# Minibinder design against a Gti1/Pac2 family protein

The target was a Gti1/Pac2 family-domain-containing protein from Agaricales.

Target sequence: MQRATCTGIRIRSPSDARTVFHAVVLDILPMVTRRLDTEERSLIQPGAVYVWEERGPHAELTGVGIERWTDGIRWGPSRVREGFLFYHEKSQHSYSDHLYGEKSSKHNPRTVLIKQTYTVFVDTPRGQRKWHLIAYFTEESLERLRSIDDIPQLANLRVPQGKYKSARSAKGRPEHIFNPDAEAEEIHHR

Starting binder: KITNAEEDELHDLAYKILQGNYSKSDLKTYRELFKKFDADDDGYNEDETEEEQAERAEAEEEEQ

Predicted starting complex, target first:
């Protein structure tokens, strides 16, 4: 059974995320190497952090590795903040929920799960790869969660400048860049 | 009923709360917006991958 990369911490910045990536490079923390199974997904909790490597070009020929992160949780639309994507867990409305009482009682703002993700390019012996950090928390949990600075193995790591470059700010993805023609049409529809 | 602007504000506040950089007013607003967010949505597209969501979010962010 795969372990989370780290538990009981919050990731407050890109610098925190890079420290975790570097700890994985140094074999201080484990990497997730395959999709979580049902039992492993049931262990996701506030303060859990996962690092995984997106499969490279040669893996397309073999089908080995992780192409996407799946956790089995219903998420709302993501938003980007400082290179992180943020997602909030959403209620699922059903007849069963109506029959057993108020449906909004299942998702208290203080206890709803929040997921944040951060993606970087990393040079590995196999070539350049994308690495992803996934961190979970709730509003309530933030009082209990430690930061990188509170964990001796992590607090004093020296992360080489430029080793972990944010993939979300890269200009090498032109199909995802704003297209003036398409956006002009979308704007006037508002 | 949640607007796009309110949804953006929800996530801005979530990040401020994560960082510890928020007021009591921020926290109250965050909780109110979450209730609108959670009550108003029929569902999330389960077929969309995290990569597809990331690409859409990055395209929206890169608009300047």
């Amino acid at each position: 059974m795969q372990r989370a990369t780290c538990t009981g911490i919050r990731i407050r910045s890109p610098s925190d995320a890079r420290t975790v990536f570097h700890a994985v490079v140094l074999d201080i923390l484990p990497m997730v190497t395959r999709r979580l199974d049902t039992e492993e997904r049931s262990l996701i909790q506030p303060g859990a952090v996962y690092v995984w490597e997106e499969r490279g070009p040669h893996a397309e020929l073999t089908g080995v590795g992780i192409e996407r992160w799946t956790d089995g949780i219903r998420w709302g639309p993501s938003r980007v903040r400082e290179g992180f994507l943020f997602y909030h867990e959403k209620s699922q409305h059903s007849y069963s929920d109506h029959l057993y009482g108020e449906k909004s009682s299942k998702h208290n703002p203080r206890t709803v799960l929040i997921k944040q993700t951060y993606t970087v390019f990393v040079d590995t012996p196999r070539g350049q790869r994308k690495w992803h950090l996934i961190a979970y928390f709730t509003e309530e949990s933030l009082e209990r969660l430690r930061s990188i600075d509170d964990i001796p193995q992590l607090a004093n790591l020296r992360v080489p400048q430029g080793k972990y470059k944010s993939a979300r700010s890269a200009k090498g993805r032109p199909e995802h860049i704003f297209n003036p023609d398409a956006e002009a049409e979308e704007i006037h529809h508002r | 009923k949640i607007t796009n602007a309110e949804e953006d504000e929800l996530h801005d506040l979530a990040y401020k709360i994560l960082q510890g950089n928020y007021s009591k007013s921020d926290l109250k607003t965050y909780r109110e917006l979450f209730k609108k967010f959670d009550a108003d949505d029929d569902g999330y597209n389960e077929d969309e991958t995290e990569e597809e969501q990331a690409e859409r979010a990055e395209a929206e962010e890169e608009e300047q």

Every structure and binding outcome here came from computation, not from experiment.

## Helices 1 and 2 along the target's F86, H88 and P109

Step 1 combined L10F, Y15F and L18A in helix 1, and ranked about level with the starting design, which remained the reference. F10 lay against the target's H88 as leucine had. F15 kept the tyrosine's packing on the target's R81, E82, F84 and F86 but, having no hydroxyl, lost the hydrogen bond to E82. A18 gave up packing on the target's R10, R12 and F137, kept F86, and gained a backbone hydrogen bond to R10. Gains and losses may have offset each other.

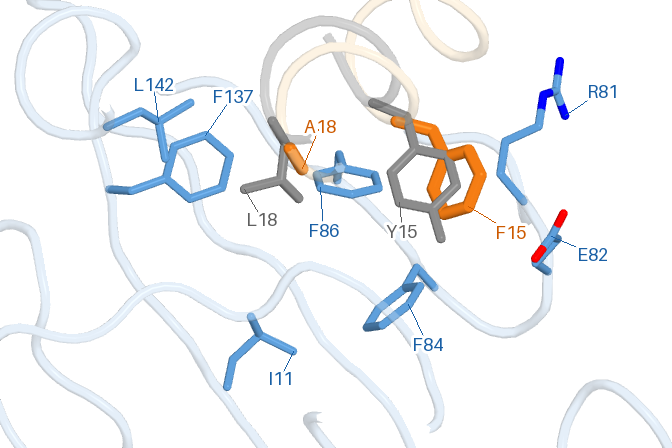
Y15F and L18A near the target's R81, E82, F86 and F137, with old side chains in gray, new ones in orange and target residues in blue. Each close-up shows one of several predicted models, with close polar atoms joined by dashes; the description keeps to bonds found in a majority of the models.

Step 2 tried L18V alone, with no appreciable change in predicted binding. Valine still reached the target's F86 and F137, and traded packing on R10 and R12 for a backbone hydrogen bond to R10. The site appeared to tolerate a smaller hydrophobic residue, but the reference stayed as it was.

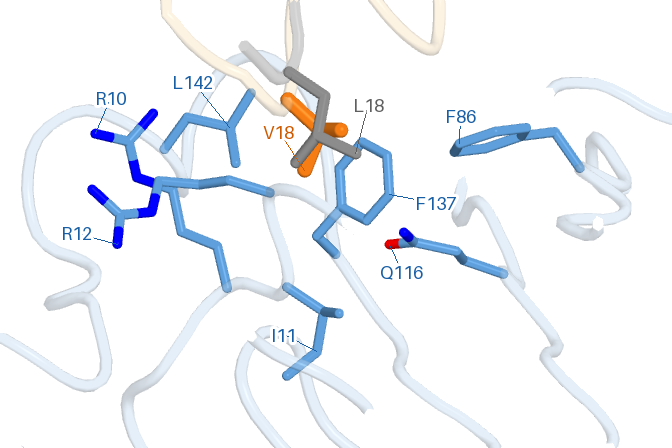
L18V among the target's R10, R12, F86 and F137.

In step 3, R31M in helix 2 also ranked about the same and was not kept. Arginine had formed a salt bridge with the target's E139 while sitting near the like charge of R110. Methionine retained the packing on P109 and R110 and removed both charge interactions, which plausibly cancelled.

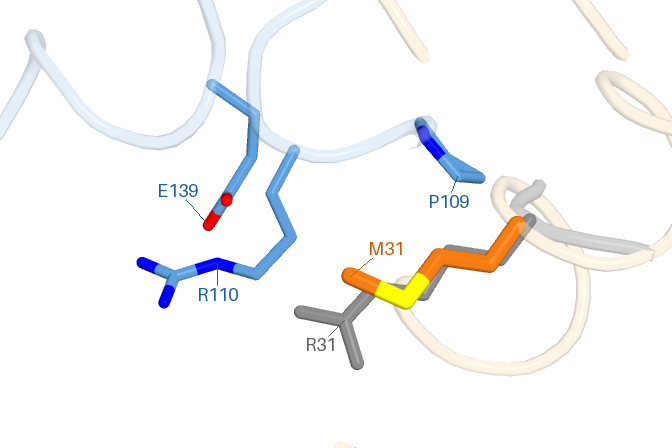
R31M beside the target's P109, R110 and E139.

Step 4 introduced H11F in helix 1, and the result was expected to be a stronger binder. Histidine had packed on the target's R79 and F86 and hydrogen-bonded to H88. Phenylalanine gave up that bond but packed across S78, R79, F86 and H88, suggesting that a broad nonpolar ring suited this surface better than a polar one. Elsewhere, the binder's D8 gained a salt bridge with the target's R81 and its Q19 a hydrogen bond to the backbone of R12, while its Y15 lost the bond to E82. This design became the reference.

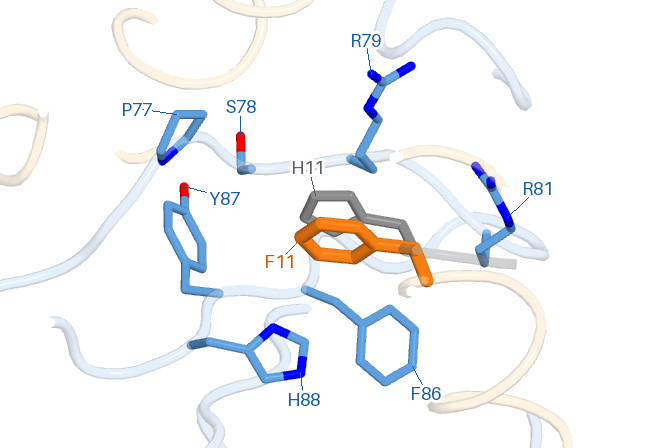
H11F against the target's S78, R79, F86 and H88.

With A14H, Y15A and Q19E, all in helix 1, step 5 ranked far worse and was discarded. No reliable pose emerged, so only the old contacts offered clues. Y15 had covered the target's R81, E82 and F86, and both Y15 and Q19 had hydrogen-bonded to the backbone of the target's R12. Losing the aromatic ring may have hurt, as may placing histidine where A14 had only grazed the target's H88, but the effects could not be separated.

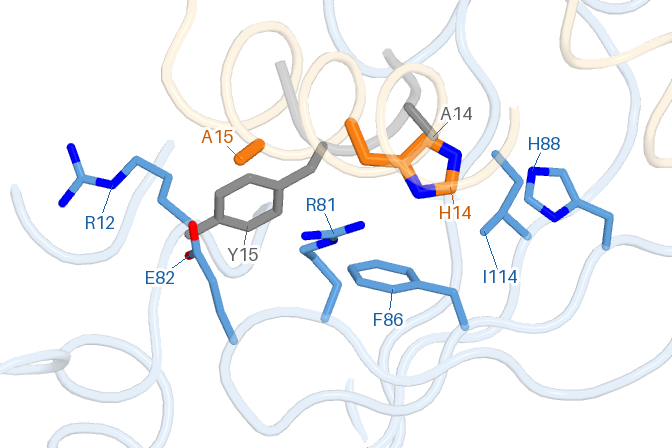
Y15A and A14H near the target's R12, R81, E82, F86 and H88.

Step 6 made F11L, G20W and Q53M, giving a design expected to be a weaker binder than the reference. L11 still touched the target's S78, R79 and F86 but no longer H88. W20, in the loop after helix 1, settled against the target's R10, while M53 in helix 3 lost glutamine's packing and hydrogen bond with Y87. The pose also shifted. The decline was consistent with a preference for phenylalanine at position 11, without proving it, and none of these mutations was kept.

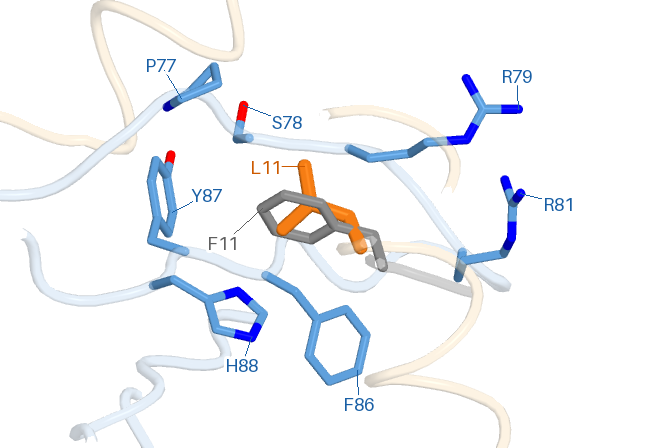
F11L beside the target's S78, R79, F86 and H88.

## The target's R79–R81 strand and the edges of the interface

Step 7 brought together D8S in helix 1 with E50K and Q53Y in helix 3, and it ranked better. S8 replaced aspartate's salt bridges to the target's R79 and R81 with a side-chain hydrogen bond to R81, keeping the backbone bond there. The binder's F11 also gained packing on R81, perhaps helped by the smaller neighbor. E50 had only brushed the target and Q53 had bonded to its Y87, but neither K50 nor Y53 made a lasting contact. The contacts did not clearly explain the gain, and no single mutation could be credited. All three were carried forward in the new reference.

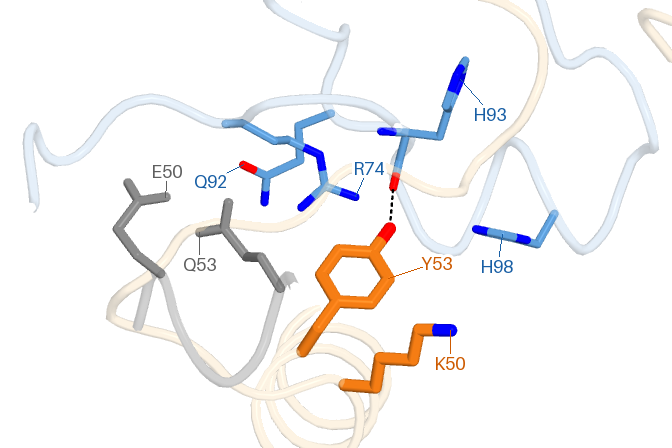
E50K and Q53Y, with the old binder overlaid on the new pose, near the target's R74, Q92, H93 and H98.

E7Q, R31A and R56H followed in step 8, which ranked about even with the reference and was set aside. In helix 1, Q7 kept packing on the target's R79 and exchanged a salt bridge for a hydrogen bond. A31 touched only the target's P109, losing both the attraction to E139 and the repulsion from R110. Position 56 in helix 3 had no stable contact before or after. As in step 3, the charge at position 31 seemed dispensable.

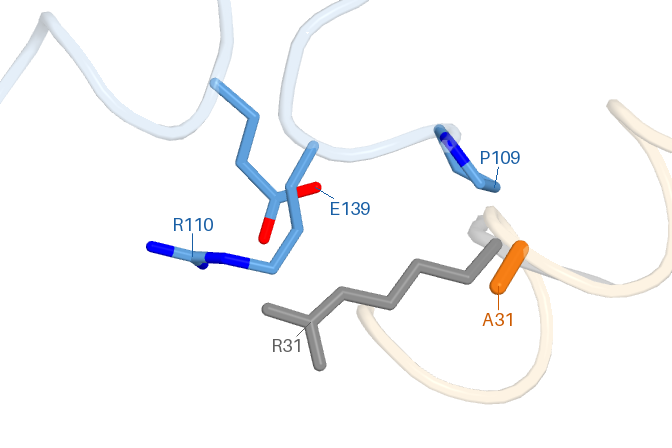
R31A next to the target's P109, R110 and E139.

Step 9, I17L in helix 1, left predicted binding essentially unchanged and was not adopted. Isoleucine had only skimmed the target's E139 and L142, and leucine did the same while also brushing R10. With so little surface engaged, the branching of the side chain probably mattered little.

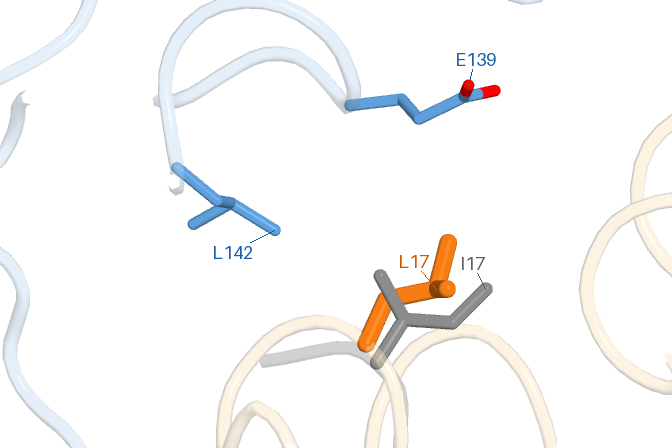
I17L near the target's E139 and L142.

D40T, in the loop after helix 2, made step 10 a near tie with the reference, which was retained. Both residues hydrogen-bonded to the target's K90 through the backbone, which likely explained why the side chain could be exchanged.

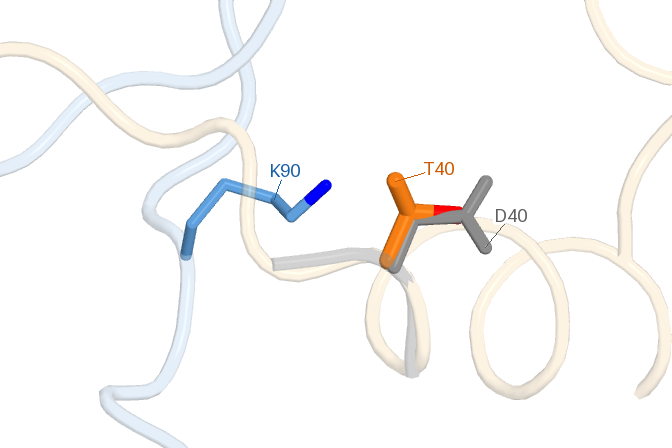
D40T beside the target's K90.

Step 11 tested E61N near the end of helix 3, ranked much the same, and was not kept. Glutamate had made no persistent contact and asparagine only grazed the target's Y95, so there seemed little to gain or lose.

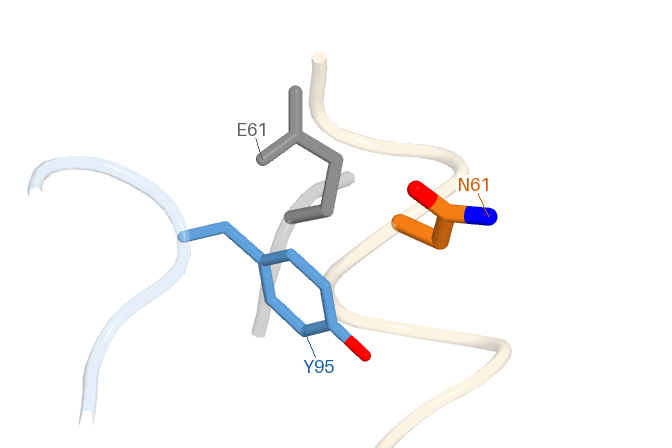
E61N, with the old binder overlaid on the new pose, near the target's Y95.

## Binder positions 38–41 and the target's K90–H93 loop

Step 12 combined D41S, Y53H and E58L, and ranked worse. In the loop after helix 2, D41 had formed a salt bridge with the target's R74 and packed on H93. Serine instead packed on P77 and hydrogen-bonded to K90. Positions 53 and 58 in helix 3 had no firm contact in either form. The pose moved, and the target's R79 lost its hydrogen bonds with the binder's N4 and its packing with E7. The lost salt bridge may have helped position the binder. The reference stood.

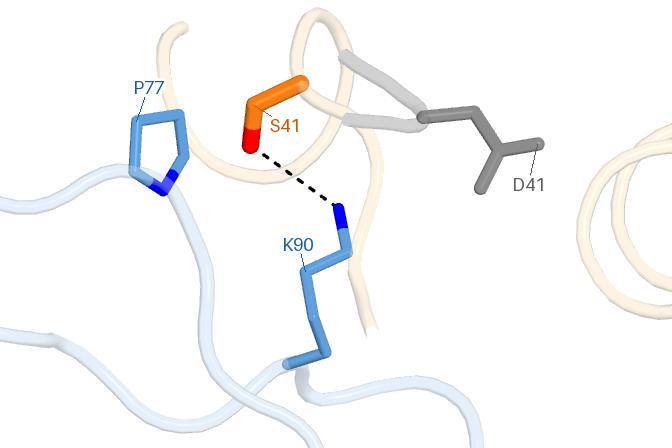
D41S, with the old binder overlaid on the new pose, beside the target's P77 and K90.

Step 13 paired the same D41S and Y53H with A54E, and this too was expected to be a weaker binder. S41 again turned to the target's P77 and K90. Helix 3 now engaged the target, with H53 packing on L85 and Y87 and bonding to Y87, and E54 forming a salt bridge with K130. Yet the same N4 and E7 contacts with the target's R79 disappeared. Loss of D41's salt bridge was a plausible common cause, although Y53H was also shared with step 12. The design was dropped.

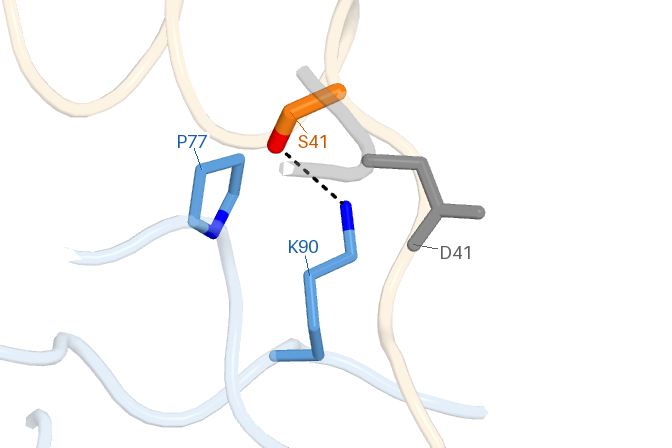
D41S, with the old binder overlaid on the new pose, near the target's P77 and K90.

In step 14, L18F, D38A and D41E together ranked far worse and were rejected. The binder could not be placed with confidence. L18 had fitted among the target's R10, R12, F86 and F137, where phenylalanine may have been too bulky. Alanine at the end of helix 2 could not supply D38's hydrogen bonds to the target's S91 and S105. E41 kept the charge that had paired with the target's R74, but on a longer side chain. Any of these could have contributed.

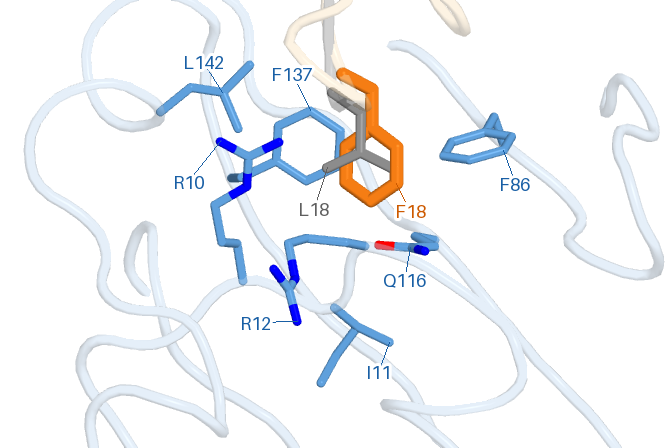
L18F among the target's R10, R12, F86 and F137.

Step 15 combined L18F with K35M and D40P, and was expected to be a much weaker binder, so the reference held. Again there was no trustworthy pose. K35 in helix 2 had rested on the target's S105 and P109. Proline restricts the backbone and lacks an amide hydrogen, so it could have disrupted the bond from position 40 to the target's K90. L18F appeared in both this step and step 14, making crowding a reasonable suspicion, but it was never tested alone.

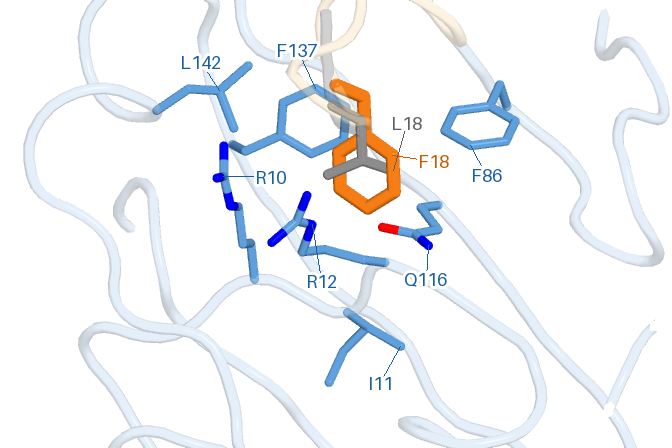
L18F with the target's R10, R12, F86, Q116 and F137.

Step 16 made the single mutation D38E, which ranked worse and was not kept. Aspartate had hydrogen-bonded to the target's S91 and S105, with a backbone bond to H93. Glutamate lost all of these and merely packed on K106. The pose shifted, and the binder's N4 bonds and E7 packing with the target's R79 were lost once more. Since the charge was unchanged, the site appeared to need aspartate's shorter reach.

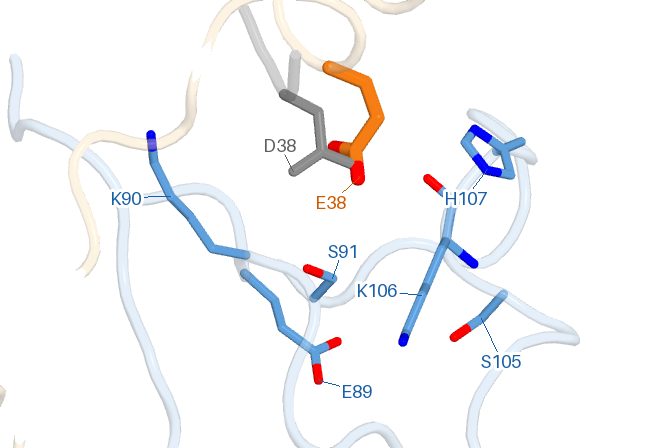
D38E near the target's K90, S91, S105 and K106.

## The complete interface

The best design was the reference from step 7, carrying D8S, H11F, E50K and Q53Y. It ranked better than the starting design, and its interface was predicted with confidence.

Final binder: KITNAEESELFDLAYKILQGNYSKSDLKTYRELFKKFDADDDGYNEDETKEEYAERAEAEEEEQ

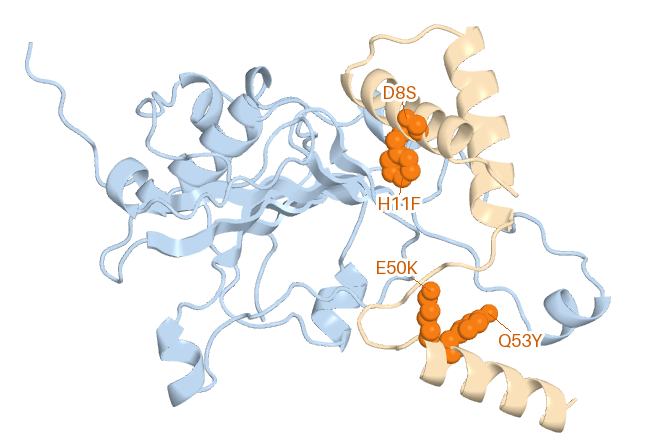
The final complex, with the target in pale blue, the binder in pale orange and the side chains that differ from the start as orange spheres.

## What the predictions favor against this target

The predictions favored nonpolar packing from helix 1 around the target's F86 and H88. Phenylalanine at binder position 11 was the only gain traced to a single mutation. An aromatic ring at 15 and a small or medium aliphatic residue at 18 were compatible with this face. The binder's F34 and F37 also packed on the target's H88, although neither was varied.

Polar contacts flanked that core. The binder's N4, E7, S8 and D12 engaged the target's R79 and R81, and not every contact there needed to be charged. At the other end, the predictions favored aspartate at binder position 38 for the target's S91 and S105 and, less certainly, at 41 for R74.

Lengthening D38 is best avoided. Y15A, L18F, D40P and replacements of D41 also deserve caution, though they were seen only in combinations. Binder positions 17, 31 and 61, and threonine at 40, tolerated change without predicted benefit, and the added helix 3 contacts in step 13 did not make up for losses elsewhere.